# Shaping an antibody against MazF

The target is a MazF protein from cyanobacteria (Cyanophyceae), a member of a family of RNA-cutting toxins. The site in question combines strands and loops, with hydrophobic side chains lying near polar and charged ones. The binder is an antibody Fv with a heavy and a light chain.

Target sequence: MPLSKLTYRRGEIRWVRLDPTEGAEAKKTRPCLIVQNDTMNQYGLLTIVMPLRPGSKQAPYAVNIQASSQNGLDKERFIDVGQIRAVDGQRILGLLGVLEPS

Starting antibody: VH: EVKLLESGGGLVKPGGSLKLSCTASGIDFGHYAMSWVRQIPEKRLEWVASILYAGKAFYPDSVAGRFTISRDNVRNILYLQMSSLRSEDTALYYCARSPLFDYWGQGTLVTVSS VL: DIVMTQAAFSNPVTLGTSASISCRSTKSLVNSFGIILLYWYLQKPGQSPQLLIYQGSYLFSGVPNRFSSSGSGTDFTLRISRVEAEDVGVYYCAQGYQDPFTFGGGTKLEIK

Numbering runs sequentially along each chain, not by an antibody scheme. Every structure and outcome here is a model's prediction, not an experimental result.

At the start, the heavy chain meets target W15, the loop from A67 to D74, and L95 and L96. The light chain meets target R9 to E12, S69, Q70, V98, L99 and P101. Each design is made from, and compared with, the parent sequence: the best one so far.

## Heavy Y53F + P99L + L100F, light Y97D

How would you characterise the impact of these mutations on the bound state?

It is predicted to be greatly destabilised. In the parent, heavy Y53 rests against target W15, D74 and L96, heavy P99 and L100 cover target L95, and light Y97 lies against target P101. The new design cannot be placed reliably, so no single mutation can be blamed.

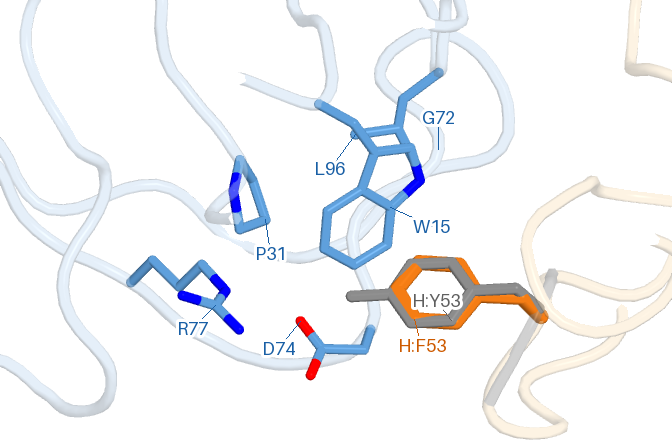
Heavy Y53F near target W15, D74 and L96, with the old side chain gray, the new one orange and target residues blue. These views use one predicted model apiece and draw its polar contacts as dashes; the text goes by what most predictions agree on, which may be fewer bonds.

## Heavy F58Q + P99V, light Q55K + Y97H

Does this set leave the antibody binding better or worse than the parent sequence?

Far worse, by prediction. It alters heavy F58 against target S68 and S69, light Q55 with its hydrogen bond to target E12, and again heavy P99 and light Y97. Lysine could in principle pair with the glutamate, but no dependable complex emerges to show this.

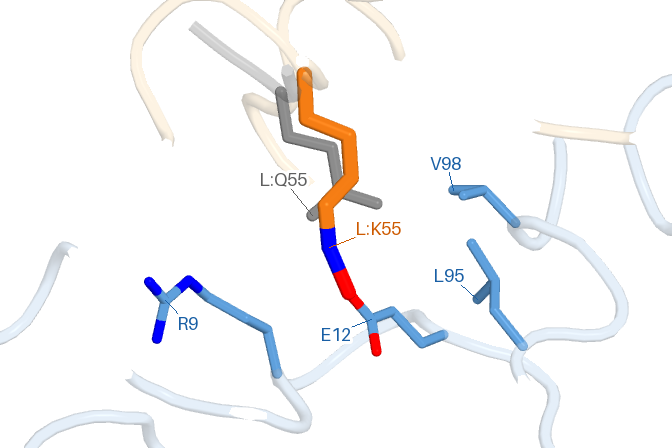
Light Q55K near target R9, E12 and V98.

## Heavy Y53R, light Y58Q + Y97D

Would ordering this design give me a better binder than I have now?

No, a much worse one is expected. Three tyrosines go, including light Y58, which touches and hydrogen-bonds to target R9. The binding position is again uncertain, though losing so much aromatic surface is a plausible cause.

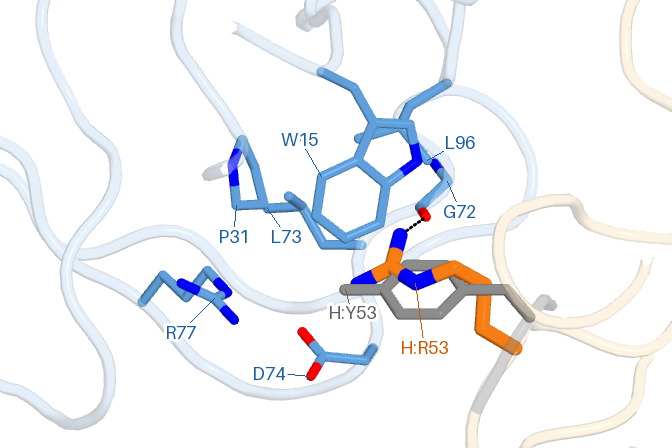
Heavy Y53R near target W15, D74 and R77.

## Heavy H31M, light N31T + F101Y

What do these mutations do to the bound state?

They are predicted to stabilise it. Heavy M31 keeps the histidine's contact with target W15 and adds a hydrogen bond from its own backbone. Light T31, like the asparagine, only grazes the target.

Light F101 had no consistent contact, whereas Y101 hydrogen-bonds to the target S69 side chain and the backbone of S69 and Q70. Its added hydroxyl suits this polar loop and may explain the gain, though it is not tested alone. All three mutations enter the parent sequence.

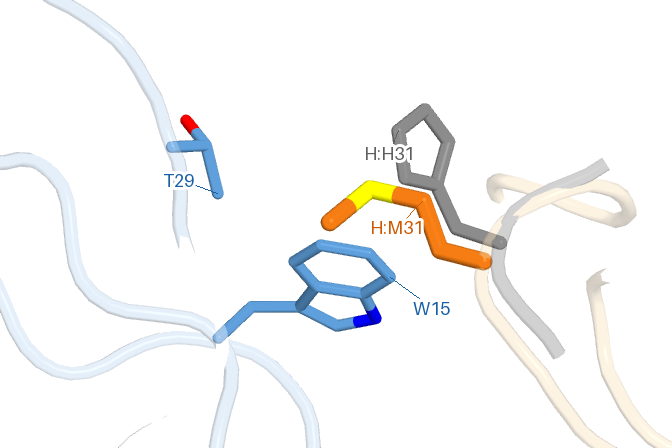
Heavy H31M near target W15 and T29.

## Light F33L + Y97G

Is binding better or worse with this pair?

Worse, according to the model. Light F33 spanned target R10, G11 and L99, but leucine reaches only G11. Glycine at light 97 largely gives up target P101, and light Y101 loses some hydrogen bonds. Both positions probably benefit from a broad ring.

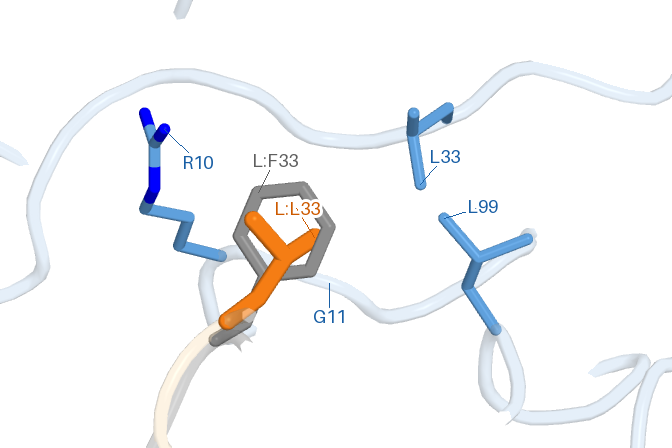
Light F33L near target R10, G11 and L99.

## Heavy L52N + A54G

Would ordering this pair give me a better binder?

Yes, a better one is predicted. Heavy L52 simply touched target G72. Asparagine keeps that contact and hydrogen-bonds to the backbone of target S68 and L73, a good use of an amide beside an exposed loop.

Heavy G54 draws back from target D74, perhaps letting its own loop settle, and heavy Y53 gains a hydrogen bond to target R77. Heavy K56 loses its bond to target A67. Both mutations are carried forward.

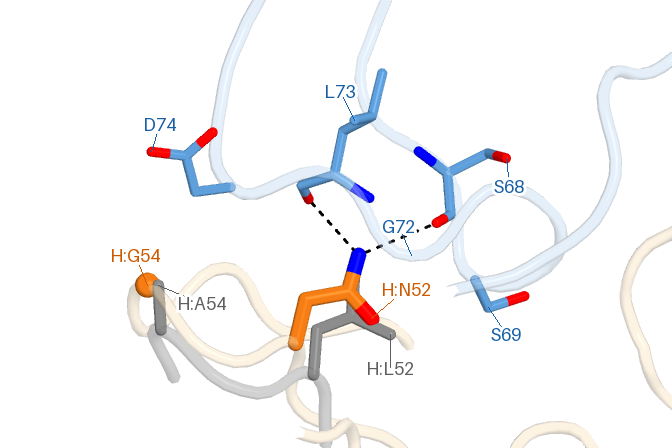
Heavy L52N + A54G near target S68, G72, L73 and D74.

## Heavy Y32H, light D99N

How does the bound state respond to these mutations?

It is predicted to be essentially unaltered. Heavy H32 gives up the tyrosine's contacts with target W15 and G94. Light N99 hydrogen-bonds to target S69 and Q70 just as aspartate did, suggesting that the charge is dispensable. The parent sequence stays.

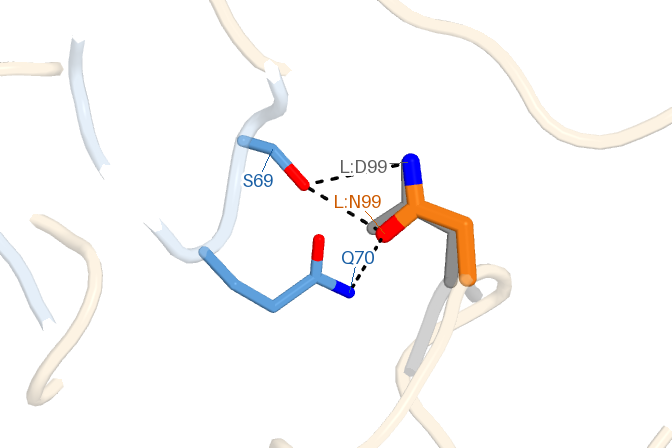
Light D99N near target S69 and Q70.

## Light L37Y + Q55R

Do these mutations leave binding better or worse?

The prediction is worse. Light Y37 keeps target V98, reaches P101 and hydrogen-bonds to the L99 backbone. Light R55 trades hydrogen bonds to target R9 and E12 for an E12 salt bridge and a bond to the R10 backbone.

However, light F33 loses target R10 and G11, and heavy P99 loses target L96. The larger side chains may win their contacts by disturbing established ones.

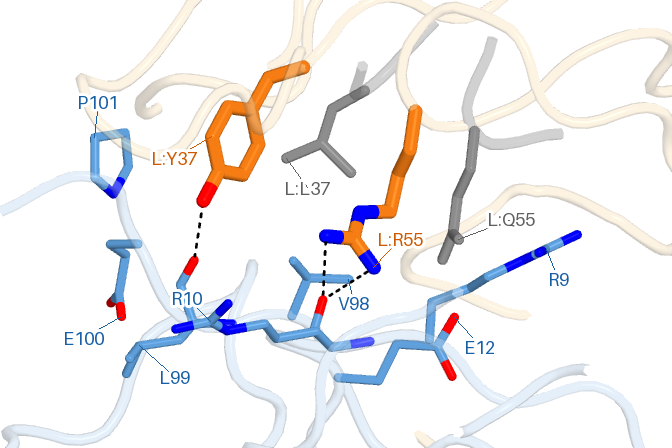
Light Q55R + L37Y near target R9, E12, V98 and L99.

## Light I35V + Y58E + L59I

Would this design be a better binder to order?

No, it is expected to be worse. The shorter light V35 loosens isoleucine's hold on target R9, G11 and V98. Light E58 forms a salt bridge with target R9 but abandons the tyrosine's contacts with L3, S4 and L6. Light I59 adds a backbone hydrogen bond to target K5. The polar gains apparently fail to repay the lost packing.

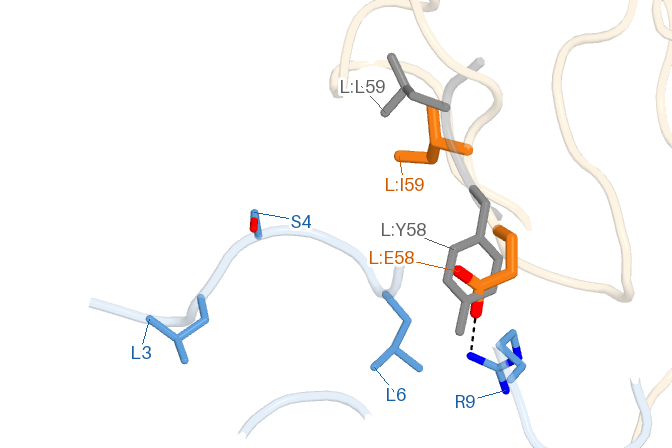
Light Y58E + L59I near target L3, S4, L6 and R9.

## Heavy N52D, light L59G

What is the impact of this pair on the bound state?

It is destabilised in the model. Heavy D52 loses asparagine's hydrogen bonds to the backbone of target S68 and L73. Aspartate cannot donate to backbone carbonyls and may be repelled by target D74, either of which could explain this. Light G59 gains a backbone hydrogen bond with target S4, which does not rescue the design.

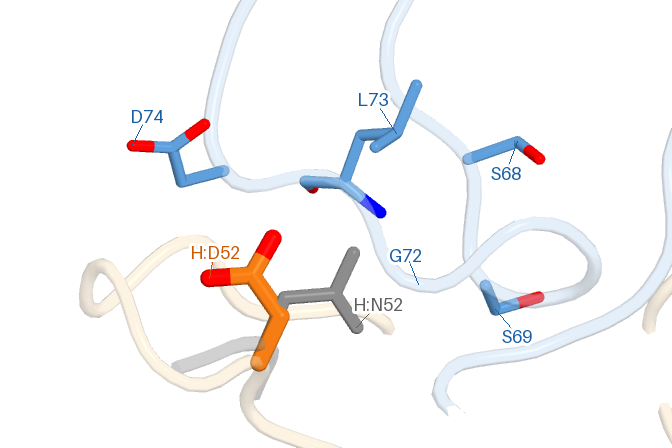
Heavy N52D near target S68, L73 and D74.

## Heavy F58E + L100Y

Better or worse binding than the parent sequence?

Predicted binding is worse. Heavy F58 lay along target A67, S68 and S69, whereas glutamate offers only a hydrogen bond to S69. Heavy Y100 touches target L95 as leucine did. Heavy N52 and Y53 also lose hydrogen bonds, so the F58 ring may help seat its whole loop.

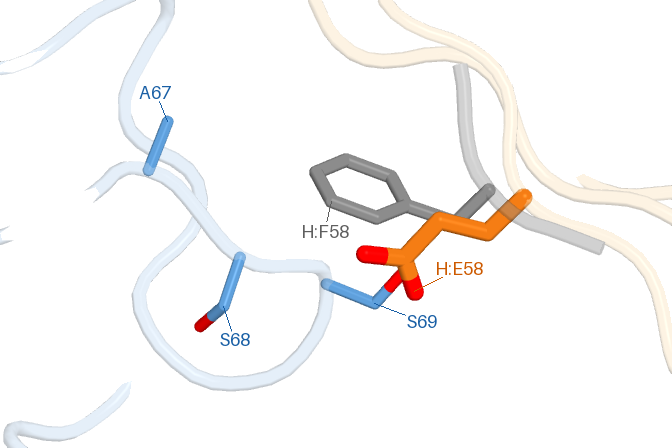
Heavy F58E near target A67, S68 and S69.

## Heavy Y32L + P99L, light Y58I

Would ordering these mutations get me a better binder?

No, the model expects a far worse one. Heavy L32 loses target W15 and G94, and heavy L99 skims several residues where proline sat against target L96. Light I58 still touches target R9 but lacks the tyrosine's hydrogen bonds and reach. Hydrophobicity seems a poor substitute for shape here.

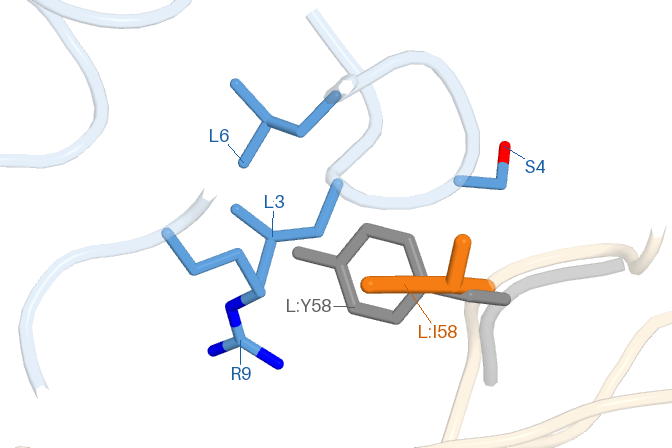
Light Y58I near target L3, S4, L6 and R9.

## Heavy A33S, light S32N + Y97F + D99N

How would you characterise the effect on the bound state?

It is predicted to be stabilised. Light N32 sits more firmly against target P101 than serine did, and light F97 keeps a ring there without needing the hydroxyl. Light N99 preserves the hydrogen bonds to target S69 and Q70, while heavy S33 comes just within reach of target G72. These modest changes do not clearly explain the gain. All four join the parent sequence.

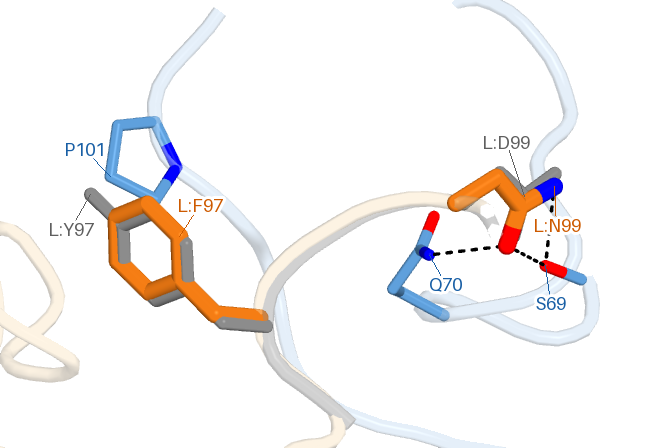
Light D99N + Y97F near target S69, Q70 and P101.

## Heavy L100F, light Y54Q

With this pair, does the antibody bind the target better or worse than the parent sequence does?

Neither; predicted binding looks about equal. Heavy F100 extends leucine's contact with target L95 to G97 and V98, without evident benefit. Light 54, a framework position, has no lasting target contact before or after. The parent sequence is kept.

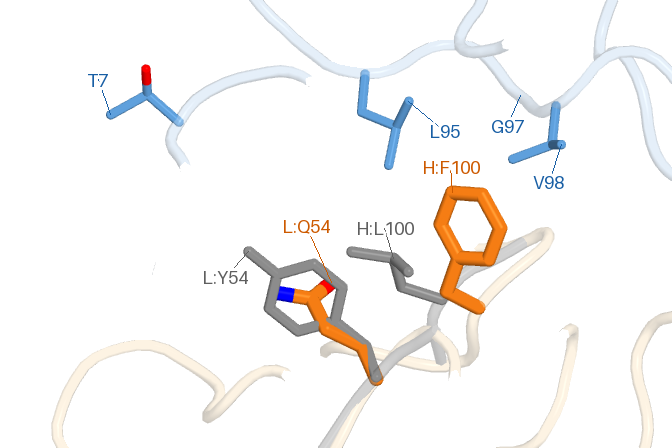
Heavy L100F + light Y54Q near target L95, G97 and V98.

## Heavy Y53I + G54K, light G96L + Y101H

Would I get a better binder by ordering this set?

No, a much worse one is predicted. Heavy I53 keeps touching target W15 and D74 but loses L73, L96 and the hydrogen bonds to D74 and R77. Heavy K54 meets target D74 without forming a salt bridge.

Light H101 lacks the tyrosine's bonds to the target backbone, and light L96, like glycine, only brushes target Q70. Losing both tyrosines probably matters most.

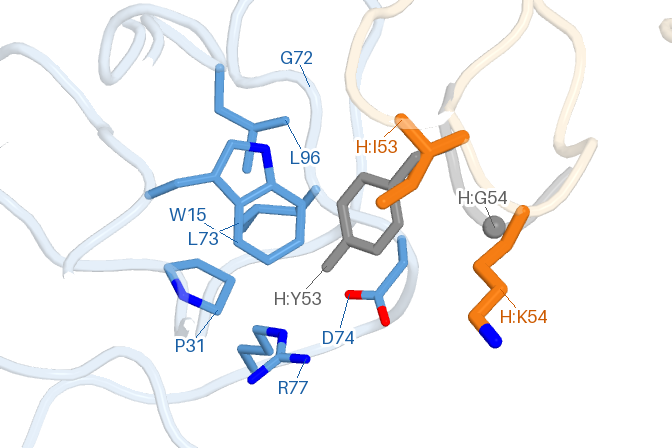
Heavy Y53I + G54K near target W15, D74, R77 and L96.

## Heavy Y53F + F58N + L100F, light Y58I

What happens to the bound state with these mutations?

The model has it destabilised. Heavy F53 retains the tyrosine's packing but cannot hydrogen-bond to target D74 and R77, and light I58 likewise loses the bond to target R9. Heavy N58 largely lets go of target A67 to S69. Heavy F100 again reaches target G97 and V98, and its earlier tolerance points suspicion at the other three.

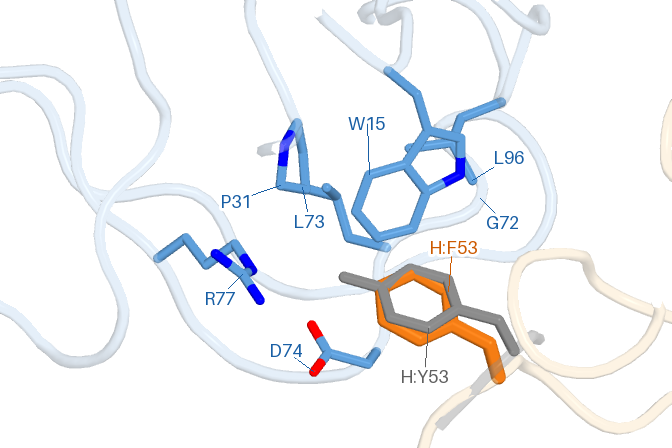
Heavy Y53F near target W15, D74 and R77.

## Heavy N52Y + L100K, light F33Y

Is the antibody left binding better or worse?

Far worse, the model predicts. A bulky ring replaces the heavy N52 amide at the target loop, a charge replaces heavy L100 beside target L95, and light F33 gains a hydroxyl near target R10 and G11. Crowding or a buried charge could be responsible, but the complex is too uncertain to tell.

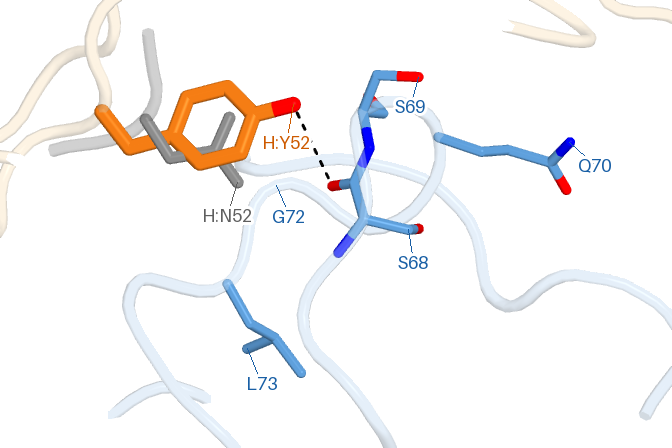
Heavy N52Y near target S68, G72 and L73.

## Heavy N52T + G54A + P99V, light Y101F

Would ordering this design improve on what I have?

No, a far worse binder is expected. Heavy T52 still touches target G72 and L73 but loses the backbone hydrogen bonds, and light F101 loses those to target S69 and Q70. Heavy A54 returns to target D74, while heavy V99 exchanges target L96 for Q70. Weakening both chains' hold on the same loop is a likely cause.

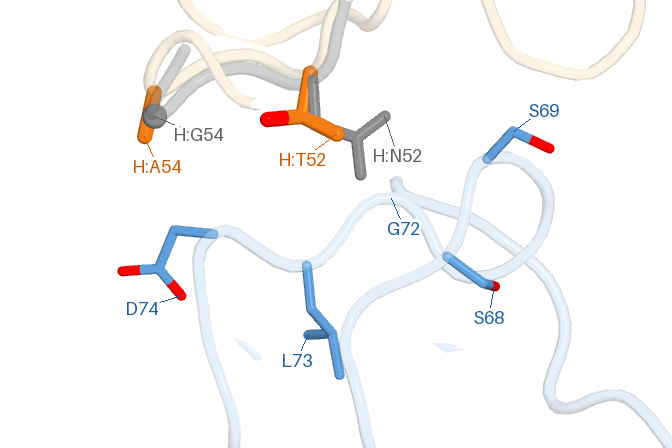
Heavy N52T + G54A near target S68, L73 and D74.

## The best design

The best design carries heavy H31M + A33S + L52N + A54G and light N31T + S32N + Y97F + D99N + F101Y. It is predicted to bind far better than the starting antibody, with moderate confidence in the modelled interface.

Its sequence: VH: EVKLLESGGGLVKPGGSLKLSCTASGIDFGMYSMSWVRQIPEKRLEWVASINYGGKAFYPDSVAGRFTISRDNVRNILYLQMSSLRSEDTALYYCARSPLFDYWGQGTLVTVSS VL: DIVMTQAAFSNPVTLGTSASISCRSTKSLVTNFGIILLYWYLQKPGQSPQLLIYQGSYLFSGVPNRFSSSGSGTDFTLRISRVEAEDVGVYYCAQGFQNPYTFGGGTKLEIK

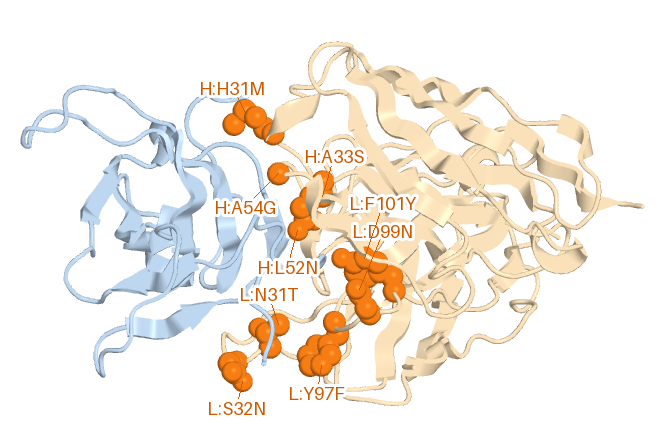
The whole final complex, with the target pale blue, the antibody pale orange and side chains that differ from the start as orange spheres.

## What this target wants

Mutations always came in groups, so each preference is an inference. Above all, the predictions favour hydrogen bonds to the target loop from S68 to L73, supplied by asparagine at heavy 52 and tyrosine at light 101. Either asparagine or aspartate serves at light 99. Tyrosines at heavy 53 and light 58 combine packing with hydrogen bonds, the first to target D74 and R77, the second to target R9.

Around these, the predictions favour phenylalanine at heavy 58 and light 33, and phenylalanine or tyrosine at light 97 against target P101. Heavy M31 suits target W15, and heavy 54 does best as glycine. Target L95 to V98 is well served by heavy P99, leucine or phenylalanine at heavy 100, and light I35 and L37.

The predictions disfavour replacing heavy P99, putting charge or bulk at heavy 52, and swapping the main aromatic residues for small or charged ones. Salt bridges to target R9 or E12 bring no predicted gain in designs that give up existing packing.